The target is probable prefoldin subunit 1 from Schizosaccharomyces.

Target sequence: MQNLASQIQEKAVDSQQQLRTIMVQIAAKERALKISELAKKELEDVGEDKAVYTSLGKMFMKSDLASVRTHLDAEMASLREDIEALQKKQTYHETTASNAEQHLQKIKESIS

Starting binder, a nanobody numbered sequentially along its chain: EVQLVESGGGLVQAGGSLRLSCVASGIPISEIIAAWYRQPPGNERDWVATIAGDSTLYADSVKGRFTVSRDNAKNTLYLQMNSLEPEDTATYYCWDFDRDIWGQGTLVTVSS

Structure prediction before any mutation:
């Protein structure tokens, strides 16, 4: 029979694995958000009579400035929502890992 | 939303018995790792017992006197306390390990 302490340790290991994945995902989305923020700043400096190109696969298409700004704003909002959701998951797994360590310590102190 | 509500505390004479209840809502009690902790007046919270699946573990100070059980149909965790001693006087808490959720506590006073 698997003892109770090993069940708690397994939950800690799983949460630590989840944390590593979540941290990579947050970092990737933060980088994408920064890129979008910089692109938006560049567009604020562009006059209405300048051409703006967007990527469609490996092709570039001429787009109007308002459409590009709308797309960037939507992408940034989606990225912020994703990061917020991942941060909530991060907190959950940090809590589970901390609980496992503290609970196991209390058990060891209370059993001779 | 997961909630735990303890009840069954009170005043009891040494050598007596008392059964505490912890009613869970928002999650089946069978799916959690749950624990009983107690906080004696003026002291830190101490571990009492843990249940995970069919496995139970008890602190040496209560082993043989206390029994953890659950009733899945009532979604309730129990702590049966026998041969009570004045040193068992404390506020008893039910704890959900995974979510780090505590009940409000129920006071047990054991008089000599």
């Amino acid at each position: 029979m698997q003892n109770l302490a090993s069940q708690i340790q397994e939950k800690a290991v799983d949460s630590q694995q989840q944390l590593r994945t979540i941290m990579v995902q947050i970092a990737a989305k933060e980088r994408a958000l920064k890129i979008s923020e910089l692109a938006k700043k560049e567009l604020e400096d562009v006059g209405e009579d300048k051409a703006v190109y967007t990527s469609l696969g490996k092709m570039f298409m001429k787009s109007d400035l308002a459409s590009v700004r709308t797309h960037l704003d939507a992408e940034m909002a989606s990225l912020r929502e994703d990061i917020e959701a991942l941060q909530k998951k991060q907190t959950y797994h940090e809590t589970t890992a901390s609980n496992a360590e503290q609970h196991l310590q209390k058990i060891k102190e209370s059993i001779s | 939303e997961v909630q735990l509500v303890e009840s069954g505390g009170g005043l009891v004479q040494a050598g007596g018995s008392l059964r505490l209840s912890c009613v869970a809502s928002g999650i089946p009690i069978s799916e959690i790792i749950a624990a009983w902790y107690r906080q004696p007046p003026g002291n830190e919270r101490d571990w009492v017992a843990t249940i995970a699946g069919d496995s139970t573990l008890y602190a040496d100070s209560v082993k043989g006197r206390f029994t953890v059980s659950r009733d899945n149909a009532k979604n309730t965790l129990y702590l049966q306390m026998n041969s009570l001693e004045p040193e068992d006087t404390a506020t008893y808490y039910c704890w959900d390990f995974d979510r780090d959720i505590w009940g409000q506590g129920t006071l047990v006073t054991v008089s000599s």

Every structure and binding effect described here is a computed prediction, and none has been measured.

If you mutated alanine 52 to arginine and serine 55 to isoleucine in the binder, what would you anticipate for binding? Essentially no predicted change. Both CDR2 positions still rest against target Leu4, and Arg52 adds a hydrogen bond to target Gln7. This edge seems to have room for larger side chains without rewarding them, so the starting design remains the parent.

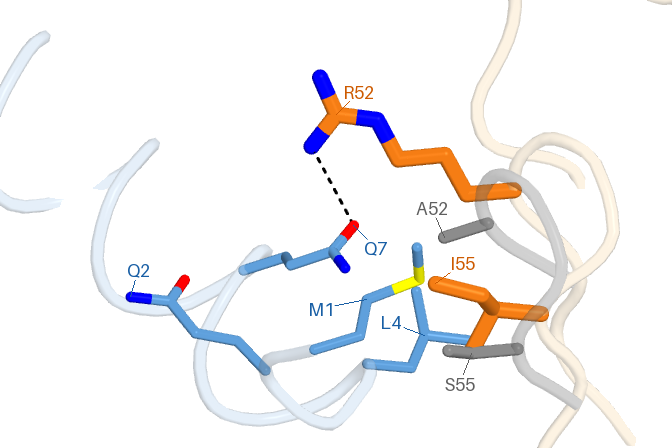
Alanine 52 to arginine and serine 55 to isoleucine near target Leu4 and Gln7, with old side chains gray, new ones orange and target residues blue. Throughout, dashed lines are the polar contacts of just the one model drawn; the description keeps to bonds found in a majority of the models.

Does changing leucine 57 to phenylalanine and aspartate 98 to asparagine leave binding unchanged? No, predicted binding goes down. In the parent, Leu57 lies against target Ile107 and Ile111, while Asp98 in CDR3 forms a salt bridge with target Lys11. The mutant cannot be placed reliably, so the added bulk and the lost charge can't be judged separately.

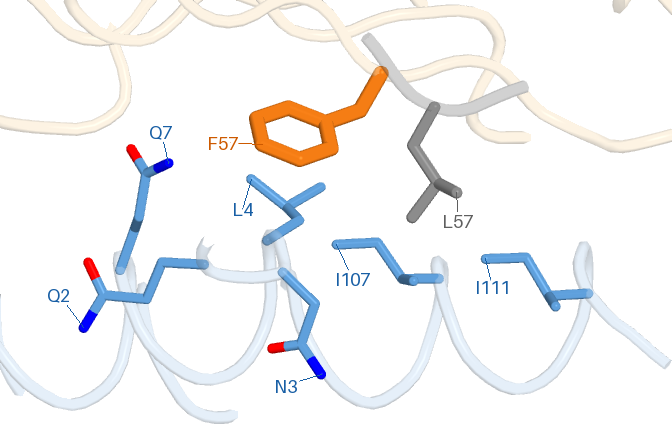
Leucine 57 to phenylalanine, with target Leu4, Ile107 and Ile111.

Is alanine 52 to proline with aspartate 98 to glycine something I'd regret ordering? Probably, as predicted binding gets far worse, with no dependable structure. Proline restricts the backbone beside target Leu4, while glycine loosens CDR3 and removes the side chain that meets target Lys11. Either could unsettle a loop.

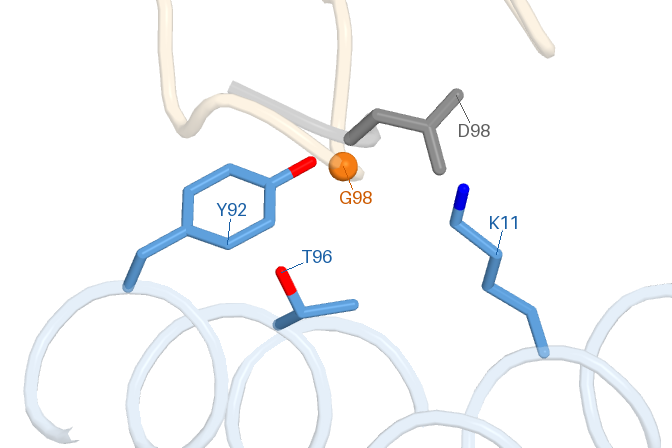
Aspartate 98 to glycine, with target Lys11, Tyr92 and Thr96.

Is isoleucine 33 to valine with alanine 35 to valine a gain or a loss? Seemingly a loss, in the prediction. In CDR1, Ile33 leans on target Lys11 and Ala35 just grazes target His103. Shortening one may open a gap and enlarging the other may crowd its neighbors, but the mutant's placement is too uncertain to tell.

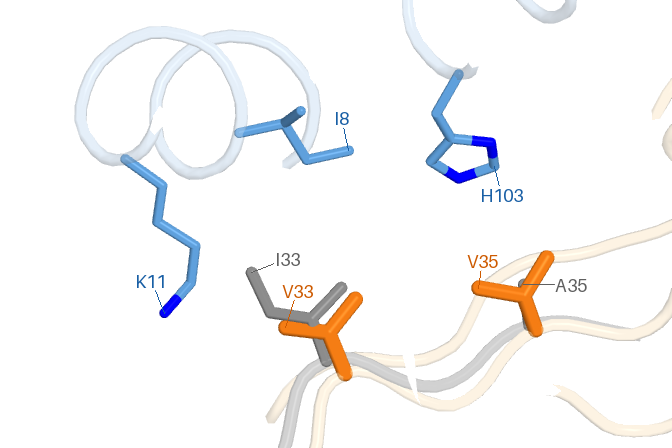
Isoleucine 33 to valine and alanine 35 to valine, with target Ile8, Lys11 and His103.

What consequence does tryptophan 95 to asparagine with aspartate 100 to leucine have for binding? It is predicted to become much weaker. The binder's Trp95 covers target Asn99 and His103, and its Asp100 sits against target Thr95 and Asn99. The mutant has no trustworthy placement. Plausibly asparagine cannot replace the broad ring, or leucine suits those polar neighbors poorly.

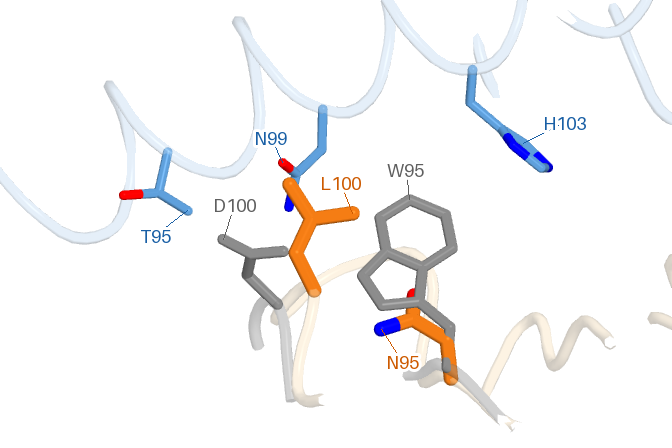
Tryptophan 95 to asparagine and aspartate 100 to leucine, overlaid on the parent's pose beside target Thr95, Asn99 and His103.

Is leucine 57 to tyrosine expected to enhance or reduce affinity? It is expected to reduce it. The side chain leaves target Ile107 and Ile111 for target Met1, Asn3 and Leu4, hydrogen bonding to the Leu4 backbone. The binder's framework gains contacts with target Lys106, but its Ala52 and Ser55 lose target Leu4 and its Trp47 loses target His103. The ring appears to make its contacts at its neighbors' expense.

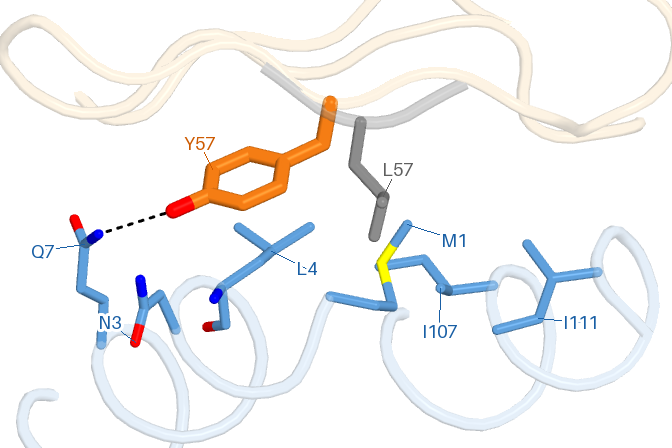
Leucine 57 to tyrosine, with target Met1, Asn3, Leu4, Ile107 and Ile111.

What would you anticipate from threonine 50 to alanine with threonine 56 to asparagine? A steep predicted decline, with no convincing complex. The binder's Thr50 touches target Leu4 and hydrogen bonds to target His103, whereas Thr56 only brushes that leucine. The missing hydroxyl at 50 is the likelier cause, though the pair doesn't isolate it.

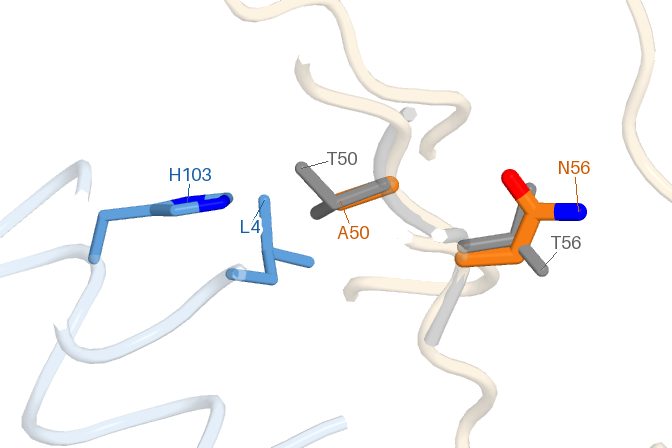
Threonine 50 to alanine and threonine 56 to asparagine, with target Leu4 and His103.

Does serine 55 to aspartate with threonine 56 to isoleucine leave binding unchanged? Yes, the prediction is about level, and the parent stays. Asp55 keeps its contact with target Leu4 and adds hydrogen bonds to target Asn3 and Gln7, while position 56 remains peripheral. Such bonds may do little more than replace bonds to water.

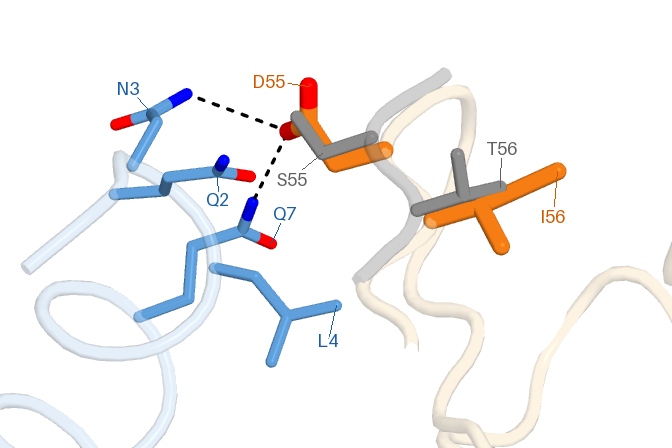
Serine 55 to aspartate and threonine 56 to isoleucine, with target Asn3, Leu4 and Gln7.

Would I regret ordering alanine 59 to glycine with phenylalanine 97 to tyrosine? Probably, since predicted binding gets worse. Position 59 hardly reaches target Ser110 either way. Tyr97 holds on to target Asn99 and Ala100 but gives up the phenylalanine's contacts with target Ile8, Lys11 and Thr96, and the binder's Ile33 also slips off Lys11. The added hydroxyl may fit poorly, although the glycine could contribute.

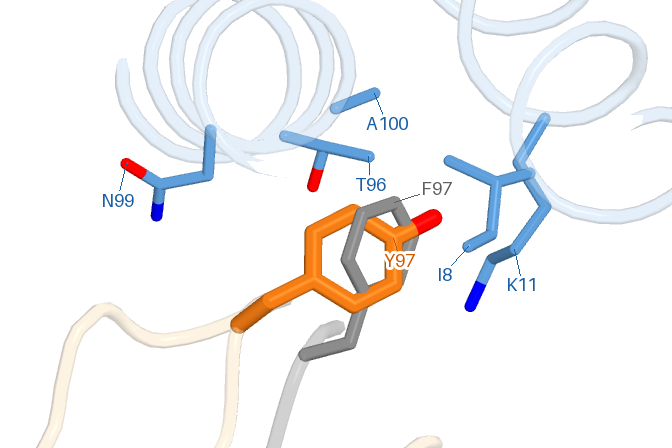
Phenylalanine 97 to tyrosine, with target Ile8, Lys11, Thr96, Asn99 and Ala100.

Would you call tyrosine 58 to serine with aspartate 98 to threonine a gain or a loss? The prediction says a gain, and this mutant becomes the parent. Position 58 stays at the fringe, by target Ile111. Thr98 keeps the backbone hydrogen bond to target Thr96 but loses the salt bridge to target Lys11, which is evidently dispensable here.

Elsewhere, the binder's Ile33 reaches target Ile8, Asp46 pairs with target Lys106, and the Ala52 backbone bonds to target Gln7, while Leu57 leaves target Ile107. The benefit may lie in this resettling, and neither mutation can claim it alone.

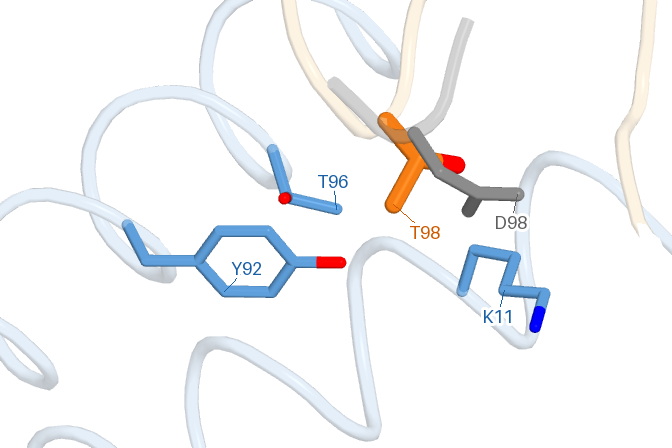
Aspartate 98 to threonine, with target Lys11, Tyr92 and Thr96.

What does threonine 50 to asparagine with alanine 59 to tyrosine do to binding? It becomes far weaker in the prediction, and the mutant's position is unresolved. Asparagine can hydrogen bond, but its longer amide may not fit between target Leu4 and His103. Tyrosine also adds considerable bulk near target Ser110.

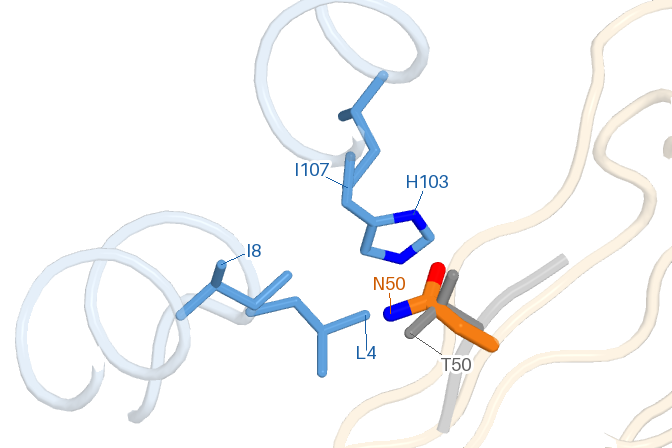
Threonine 50 to asparagine, with target Leu4, Ile8, His103 and Ile107.

Is aspartate 100 to asparagine expected to enhance or reduce affinity? Neither, so the parent is kept. Both side chains rest on target Thr95 and hydrogen bond to target Asn99, suggesting that the negative charge is unimportant.

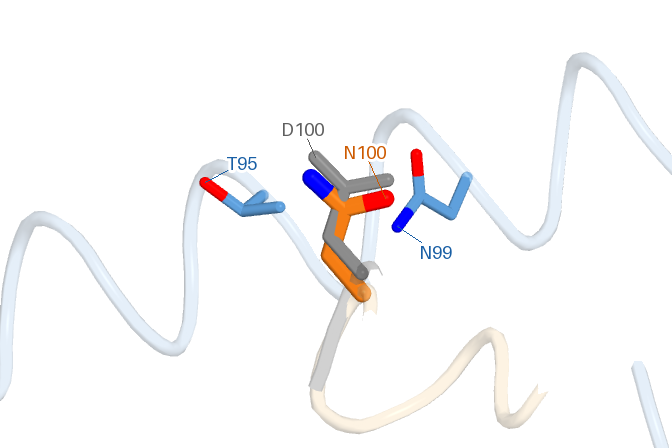
Aspartate 100 to asparagine, with target Thr95 and Asn99.

If you tried isoleucine 51 to methionine with phenylalanine 97 to leucine, what would you anticipate? A predicted improvement, and both mutations carry forward. Position 51 only skims target Leu4 before and after. Leu97 lets go of target Ile8 and Lys11, keeps target Asn99 and Ala100, and adds target His103. A compact, branched side chain may nestle against that helix better than a flat ring, though the methionine could also help.

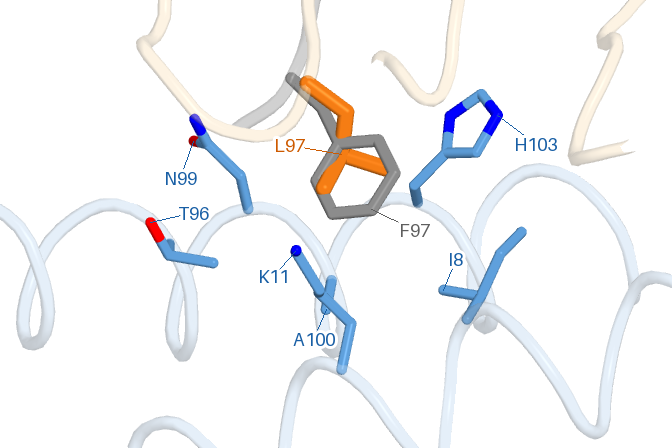
Phenylalanine 97 to leucine, with target Ile8, Lys11, Asn99, Ala100 and His103.

Does serine 55 to valine with threonine 98 to tryptophan leave binding unchanged? No, predicted binding drops sharply. Valine cannot make the hydrogen bonds that this parent's Ser55 forms with target Asn3 and Gln7. Trp98 trades target Tyr92 for packing against target Lys11 and Thr96, and the binder's Ile33 loses target Ile8 and Lys11. Since isoleucine was tolerated at 55 in an earlier pair, I suspect crowding by the tryptophan.

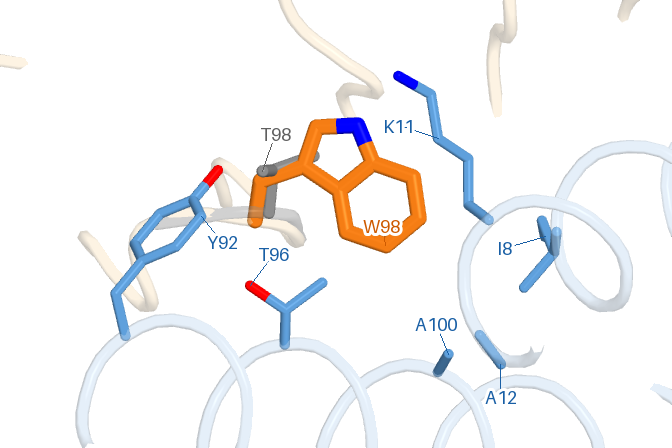
Threonine 98 to tryptophan, with target Ile8, Lys11, Tyr92 and Thr96.

Is threonine 50 to valine with leucine 57 to arginine an order I'd regret? Probably, because predicted binding is far worse and no credible arrangement emerges. Valine has threonine's shape but cannot hydrogen bond to target His103. Arginine brings a long, charged side chain to where Leu57 now touches the hydrophobic Met1 and Leu4 of the target. Either may be responsible.

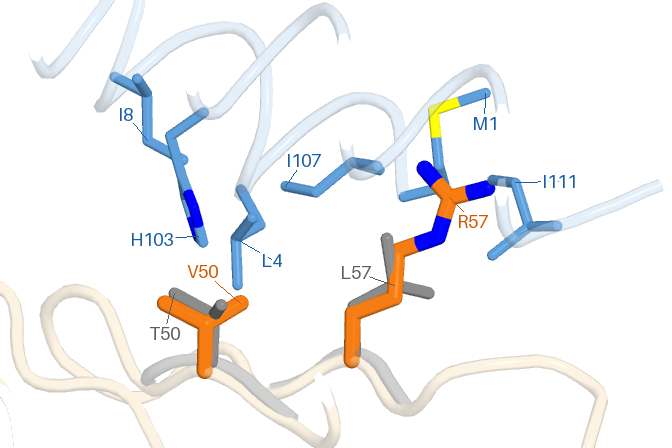
Threonine 50 to valine and leucine 57 to arginine, overlaid on the parent's pose near target Met1, Leu4 and His103.

Is leucine 57 to tryptophan with aspartate 100 to tyrosine a gain or a loss? Seemingly a large loss, with no reliable model of the complex. Big rings replace a leucine beside target Met1 and Leu4 and a small polar residue beside target Thr95 and Asn99. The result echoes tyrosine alone at 57, though position 100 may share the blame.

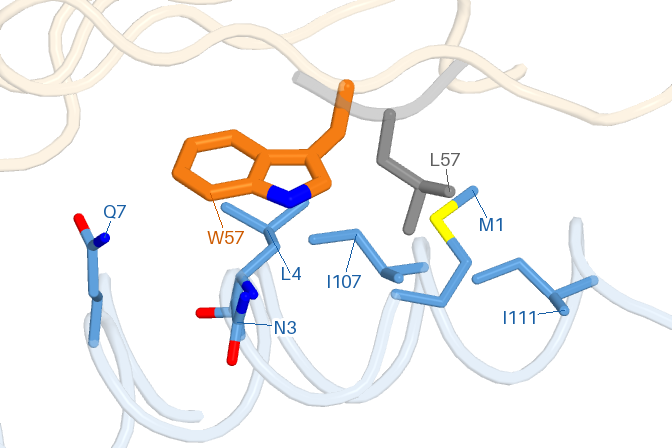
Leucine 57 to tryptophan, with target Met1, Leu4, Ile107 and Ile111.

What consequence does leucine 97 to tyrosine with arginine 99 to phenylalanine have? Predicted binding becomes much weaker. Tyr97 reaches target Ile8 and Lys11 but abandons target His103, and the binder's Ile33 again loses Lys11. Phe99 lies against target Tyr92 as the arginine did. Both mutants with Tyr97 fare poorly, which casts suspicion on it, but neither tests it alone.

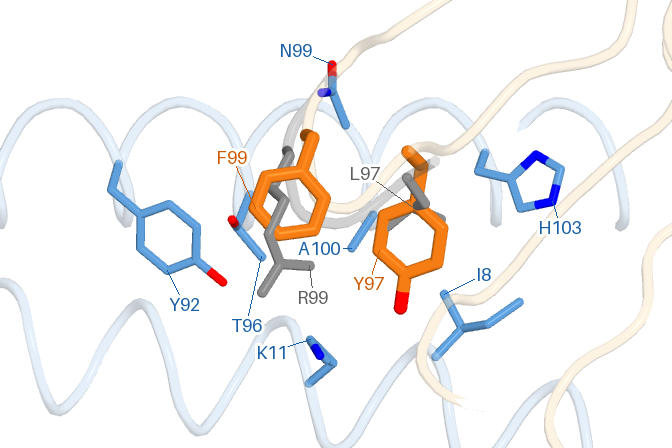
Leucine 97 to tyrosine and arginine 99 to phenylalanine, with target Ile8, Lys11, Tyr92 and His103.

Is threonine 98 to histidine expected to enhance or reduce affinity? It is expected to enhance it, and this mutant is the new parent. Threonine touches target Tyr92 and bonds through the backbone to target Thr96. Histidine keeps the Tyr92 packing and hydrogen bonds to both residues, so a modest polar ring seems to suit this site. The binder's Leu97 also gains target Thr96, while its Asp100 stops packing against the target.

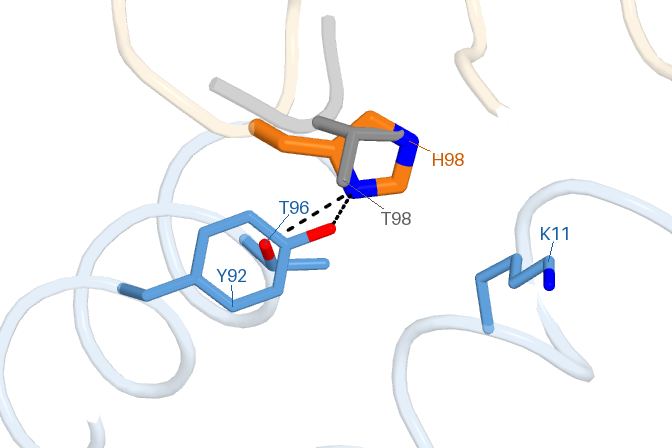
Threonine 98 to histidine, with target Lys11, Tyr92 and Thr96.

And what would you anticipate from threonine 50 to serine? Essentially no predicted change, so threonine stays. Serine loses the packing against target Leu4 and His103 but keeps the hydrogen bond to His103. That suggests the hydroxyl matters more than the methyl group.

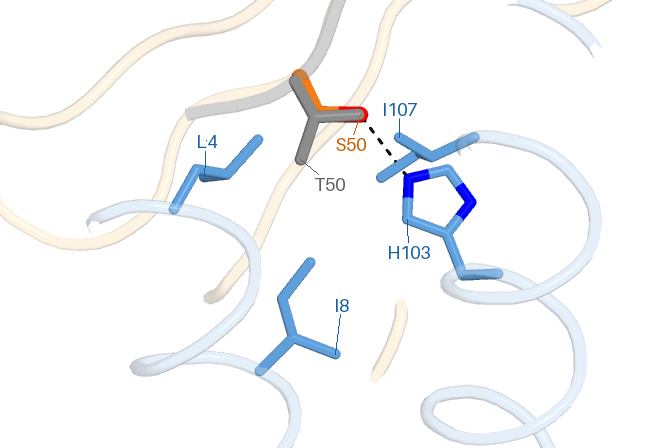
Threonine 50 to serine, with target Leu4 and His103.

The best design is therefore the His98 mutant, which also carries Met51, Ser58 and Leu97. It has a confidently modelled interface and is predicted to bind far better than the start.

Final sequence: EVQLVESGGGLVQAGGSLRLSCVASGIPISEIIAAWYRQPPGNERDWVATMAGDSTLSADSVKGRFTVSRDNAKNTLYLQMNSLEPEDTATYYCWDLHRDIWGQGTLVTVSS

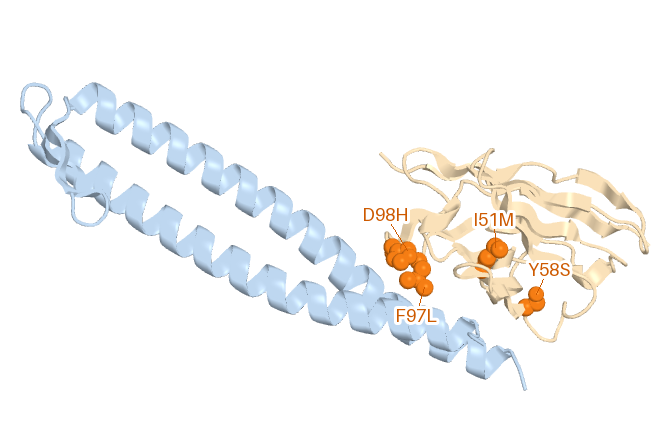
The whole final complex, with the target pale blue, the binder pale orange and the side chains that differ from the start as orange spheres.

The predictions favor a binder that surrounds target His103, with aromatics at Tyr37, Trp47 and Trp95, a leucine at 97, and a small hydroxyl side chain at 50. The binder's Trp47 also covers the target from Lys106 to Ile111, Asp46 pairs with target Lys106, and Asp60 hydrogen bonds to target Ser110 and Ser112. These framework residues were never mutated, so their importance is inferred from contacts alone.

In the binder's loops, the predictions favor histidine at 98 against target Tyr92 and Thr96, and medium hydrophobic side chains at 33, against target Ile8 and Lys11, and at 57, against target Leu4. Positions 52 and 55 tolerate some variety, and 100 accepts aspartate or asparagine.

They argue against an aromatic at 57 and, on the evidence of paired mutations only, against losing the hydroxyl at 50, shrinking Trp95, tyrosine at 97, tryptophan at 98 and bulky residues at 100. Neither a salt bridge to target Lys11 nor extra hydrogen bonds to target Asn3 and Gln7 appear worth chasing for their own sake.